Q: What is the target, and where does the binder sit?

A: The target is a bacterial methyltransferase. The binder, a nanobody, is modelled against a site where helices, strands and loops bring together aromatic side chains, arginines and hydrogen-bonding groups.

Q: Here is the target sequence: MTDRSNGYEAIADRYVAARSAIGSDVVRDWAATLPAGAAIVDIGCGSGWPVATTLTAAGHRVAGIDPSPTLLAAFRRALPHADAACEAVEDSRFFDRRFDAAVAIGLLFLLPETAQATLIARVGQVLKPGGRFLFGAPRIACTWRDTLTGRTSRSLGETAYRGLLADAGLHLSANYRDNGGNDYGMAVAGQGGDAYDRTVS

And here is the starting nanobody: QVQLQESGGGLVQPGGSLRLSCAASGFTIREFVMSWVRQAPGEGREWVSSITGSRGVTYYADSVKGRFTIARDNVKNTLYLLMDSLKSDDTAVYYCAREGTFPHRISSWGQGTQVTVSS

How are the designs compared?

A: Every structure here is computed, and every effect reflects how a model rates the predicted interface rather than a measurement. Numbering is sequential along each chain, with no antibody scheme.

Q: What does P103→Y do in the nanobody's CDR3?

A: P103 rests against target F109, P138 and W144. The mutation is predicted to boost binding and is carried forward. Y103 keeps those neighbours, reaches target A137 and N182, and hydrogen-bonds to the backbones of target A137 and D183, while its own backbone bonds to W144. Nearby, binder T101 gains a hydrogen bond to target N182. Either the larger ring or release from proline's rigidity could be responsible.

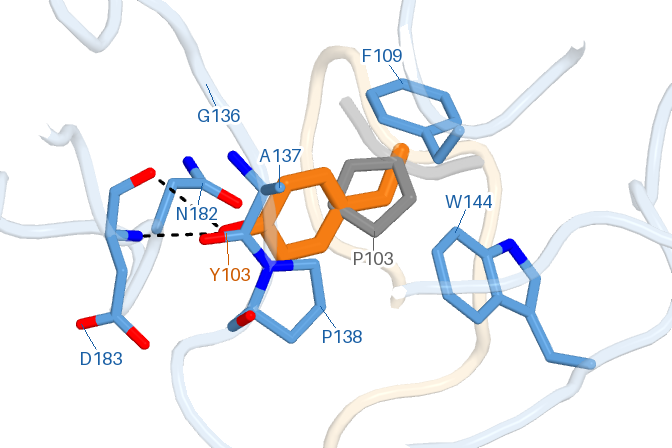
P103→Y beside target F109, P138 and W144, with the old side chain gray, the new one orange and target residues blue. The close-ups each come from a single predicted structure, whose polar contacts are dashed; the discussion ignores those that don't recur across predictions.

Q: What about T101→P?

A: T101 touches target I22 and hydrogen-bonds to N182. Predicted affinity falls against the best design so far. Proline still meets I22 but cannot make that bond, and binder R98 loses its bond to the target G180 backbone. Lost polar contacts and a stiffer loop are plausible causes.

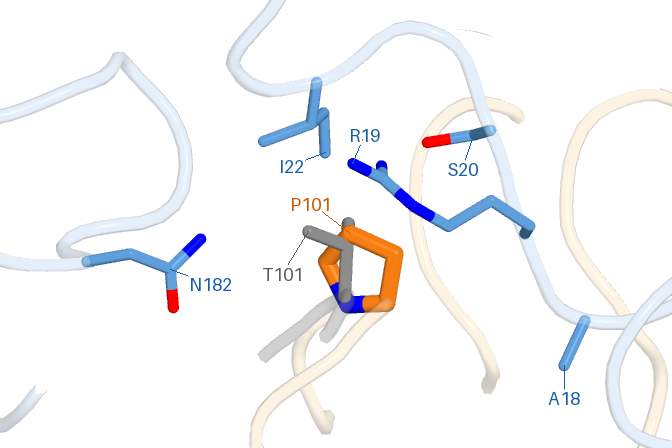
T101→P near target I22 and N182.

Q: And H104→L?

A: H104 lies against target Y8, Y15 and L148, with its backbone hydrogen-bonded to T147. Leucine is predicted to diminish binding greatly. No reliable pose emerges, so its contacts are unknown, but a branched aliphatic group may be a poor substitute for a flat, polar ring among tyrosines.

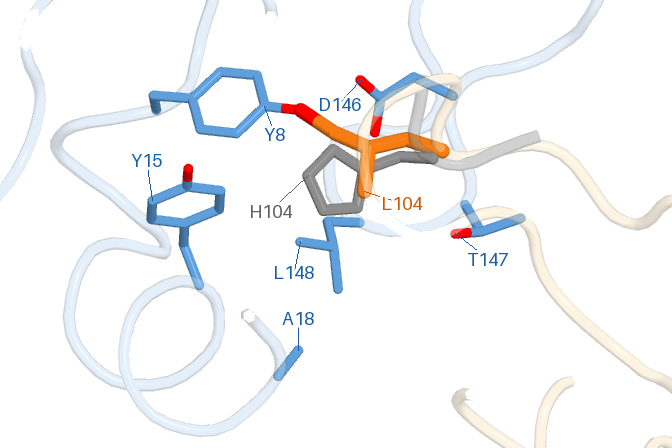
H104→L among target Y8, Y15, T147 and L148.

Q: What happens with Y103→A?

A: Y103 spans the target patch around F109, P138 and W144. Predicted affinity is about the same, and tyrosine stays. Alanine touches only F109 and W144 but preserves the backbone bond to W144. This suggests that the earlier gain owes more to replacing proline than to adding a ring.

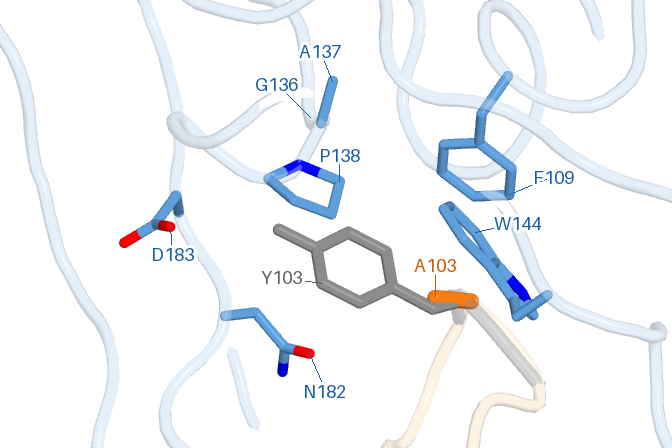
Y103→A beside target F109, P138 and W144.

Q: How about T101→P together with Y103→P?

A: T101 bonds to target N182, and Y103 to target A137, D183 and W144. Predicted affinity falls steeply, and the nanobody cannot be placed with confidence. Each proline is unfavorable alone, and together they may keep CDR3 from adopting a shape that fits.

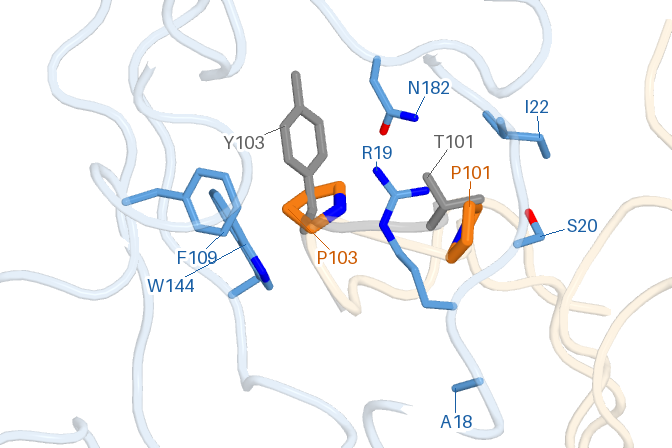
T101→P and Y103→P near target I22, W144 and N182.

Q: What do E99→H and H104→Y do?

A: Both original residues hydrogen-bond to target T147, and H104 also meets target Y8, Y15 and L148. The pair is predicted to diminish binding sharply, leaving no trustworthy pose. Disruption around T147 is plausible, though the mutations' effects cannot be separated.

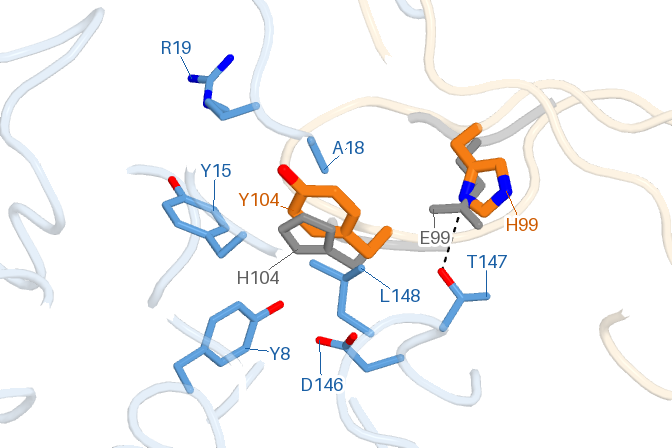
E99→H and H104→Y around target Y8, Y15 and T147.

Q: And T52→I in CDR2, with I106→T in CDR3?

A: T52 sits against target A17 and A18, while I106 grazes target T147. Predicted affinity falls. I52 keeps both alanine contacts, and T106 has no steady partner. These small differences do not clearly explain the loss.

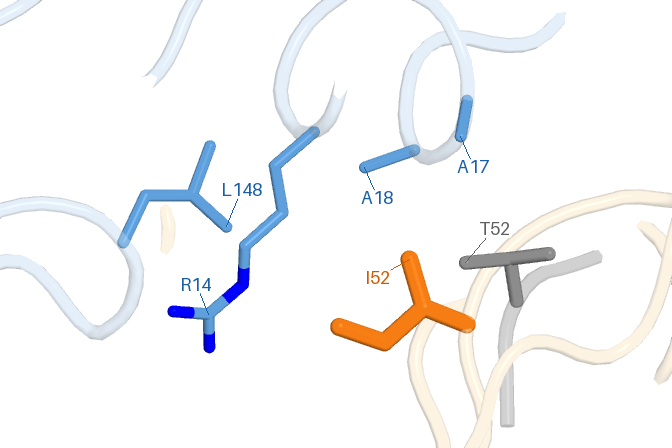
T52→I beside target A17 and A18.

Q: How does the design with Y59→S and E99→T fare?

A: Y59, in CDR2, leans on target R14, and E99 bonds to target T147. These mutations are predicted to diminish binding. S59 only brushes target A17, and T99 scarcely reaches T147. The shorter side chains probably give up useful contacts, even though binder W47 now meets R14 and binder I106 settles against T147.

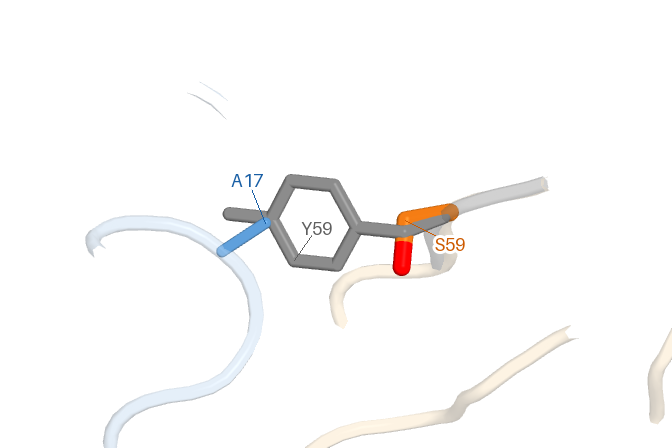
Y59→S near target A17, with the old binder laid onto the new pose.

Q: What about Y103→M with H104→I?

A: Y103 contacts the target's F109 and W144 patch, and H104 its Y8 and Y15 patch. Predicted affinity falls a long way, with no dependable pose to inspect. The earlier leucine result makes position 104 the likelier cause, but methionine may contribute.

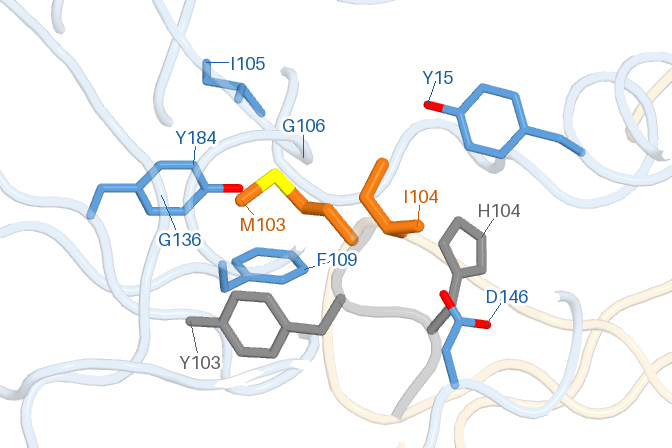
Y103→M and H104→I near target Y15 and F109.

Q: And Y103→H alone?

A: Besides its packing, Y103 bonds to the backbones of target A137 and D183. Histidine is predicted to diminish binding. It loses those bonds, gains one to target N182 and keeps the backbone bond to W144. Since alanine loses the same bonds without penalty, the cost may lie in placing a polar ring against target F109 and P138.

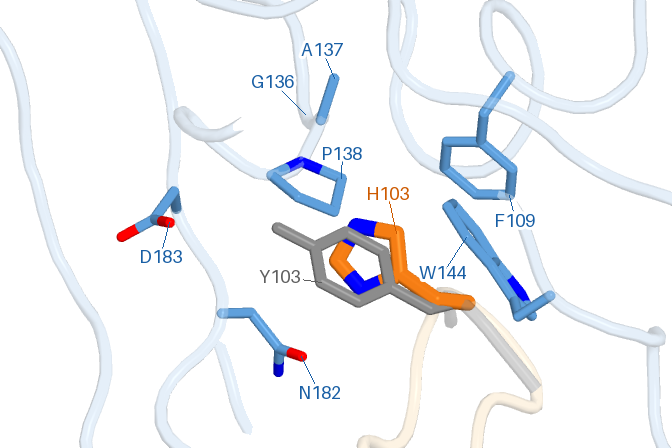
Y103→H among target F109, P138, W144 and N182.

Q: What does F32→I do in CDR1?

A: F32 covers target I22 and G180. With isoleucine, predicted affinity falls. I32 only skims I22, and the bonds from binder R98 to target G180 and binder Y103 to target A137 disappear. The aromatic ring's reach may help seat the neighbouring CDR3.

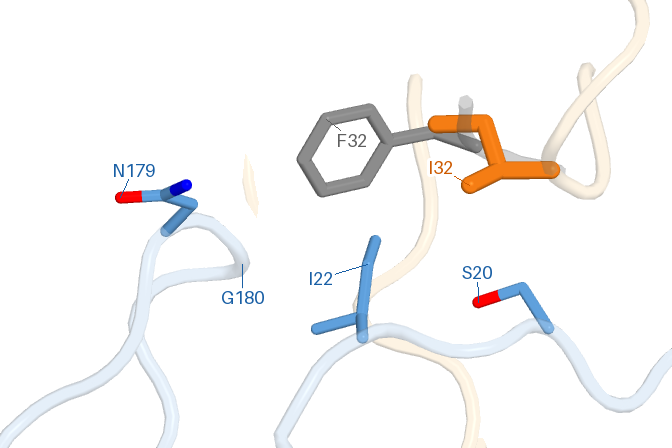
F32→I beside target I22 and G180.

Q: How about G100→N with F102→I?

A: G100 lightly touches target N182, while F102 contacts target R19, I105, G106, F109, G136, N182 and Y184. Predicted affinity rises, making this the best design so far. N100 hydrogen-bonds to N182, and the smaller I102 retains R19, I105 and N182. Binder E31 gains a backbone bond to target S20, and binder T52 and R55 gain contacts with target A17, although T101 and Y103 lose their respective bonds to target N182 and A137. The nanobody may be settling differently, but neither mutation can take sole credit.

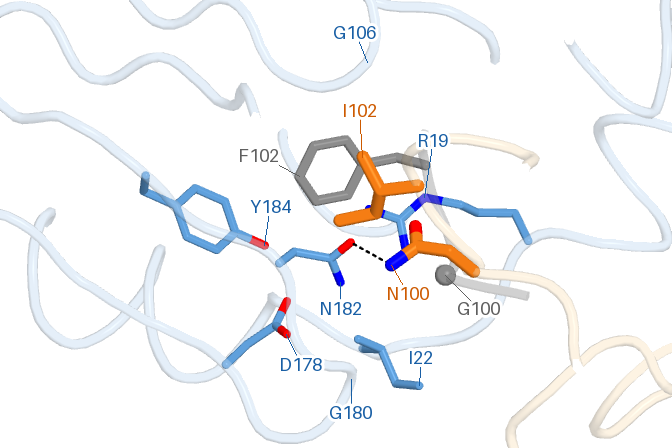
G100→N and F102→I near target R19, N182 and Y184.

Q: What happens with Y103→F and H104→Y on that design?

A: Y103 bonds to the target D183 backbone, and H104 touches target Y8 and L148 while bonding to T147. The combination is predicted to diminish binding. F103 packs much as before but lacks the D183 bond. Y104 trades Y8 for target Y15 and keeps only part of the bonding to T147. Given the tolerance for alanine at 103, the bulkier ring at 104 seems the likelier cause.

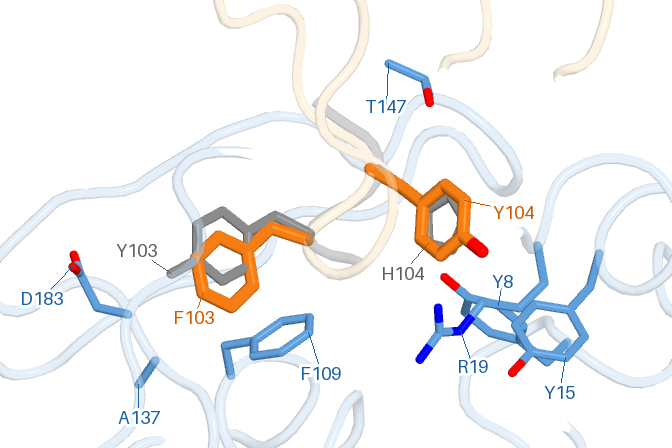
Y103→F and H104→Y among target Y8, Y15, T147 and D183.

Q: And E31→D in CDR1?

A: E31 touches target I22, and its backbone bonds to target S20. Predicted affinity is essentially unchanged, so glutamate stays. The shorter aspartate only grazes both, and binder R55 leaves target A17, suggesting that these contacts contribute little.

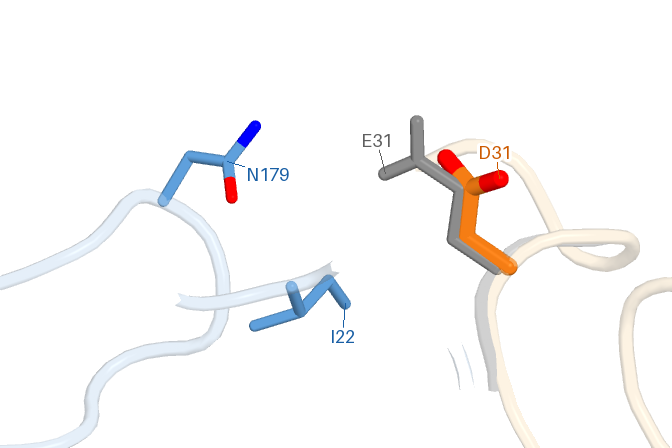
E31→D near target I22 and N179.

Q: What do V57→D and I106→Y do?

A: V57, in CDR2, rests on target A17, and I106 makes faint contact with target T147. Together they are predicted to boost binding, and both mutations are kept. Y106 lies against T147 and binder H104 regains target Y15, while D57 hardly meets A17 and a few contacts elsewhere lapse. Tyrosine's broader surface may help, but the aspartate's share is unknown.

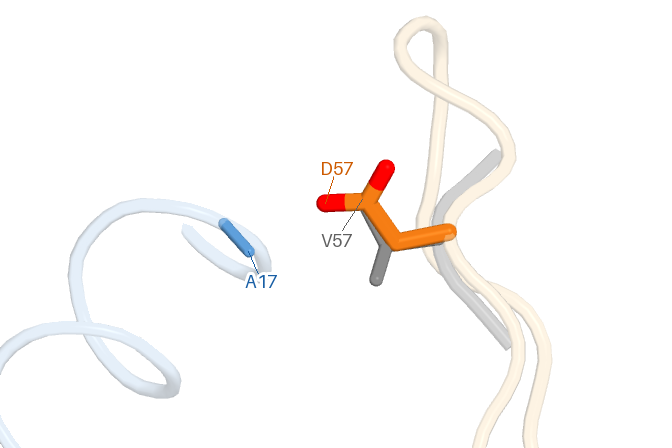
V57→D beside target A17.

Q: How about E99→R with I102→L?

A: E99 bonds to target T147, and I102 contacts target R19 and N182. Here predicted affinity falls. R99 still touches T147 but loses the bond and brings positive charge close to target R14. L102 keeps N182 and exchanges R19 for target I105 and Y184. Repulsion and the missing bond are plausible causes, though leucine may also matter.

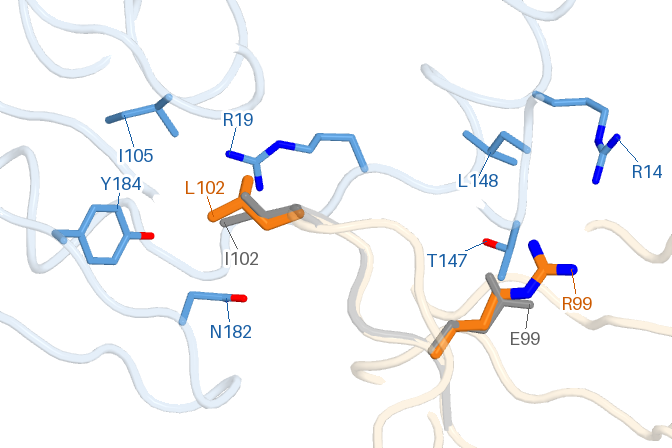
E99→R and I102→L near target R14, R19, T147 and Y184.

Q: Which design is best overall?

A: It carries V57→D, G100→N, F102→I, P103→Y and I106→Y. Its predicted affinity is far above that of the start, and its interface is modelled with confidence.

Its sequence is: QVQLQESGGGLVQPGGSLRLSCAASGFTIREFVMSWVRQAPGEGREWVSSITGSRGDTYYADSVKGRFTIARDNVKNTLYLLMDSLKSDDTAVYYCARENTIYHRYSSWGQGTQVTVSS

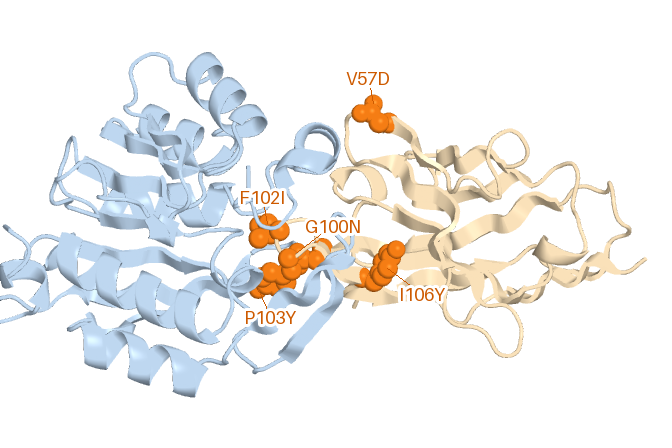
The whole final complex, with the target pale blue, the binder pale orange and side chains that differ from the start as orange spheres.

Q: What does this target want from a binder?

A: The predictions favor an interface carried by CDR3. They prefer histidine at 104, against target Y8, Y15 and L148, with its backbone and binder E99 bonded to target T147. At 103, either tyrosine or alanine allows the backbone bond to target W144. Aromatic F32 supports the interface at target I22 and G180, as Y59 probably does at target R14. Polar N100 with branched I102 is favored as a pair, as is acidic D57 with aromatic Y106.

The predictions argue against proline at 101 or 103, histidine at 103, isoleucine at 32 and aliphatic replacements at 104. Less certainly, they also disfavor a positive charge at 99, close to target R14.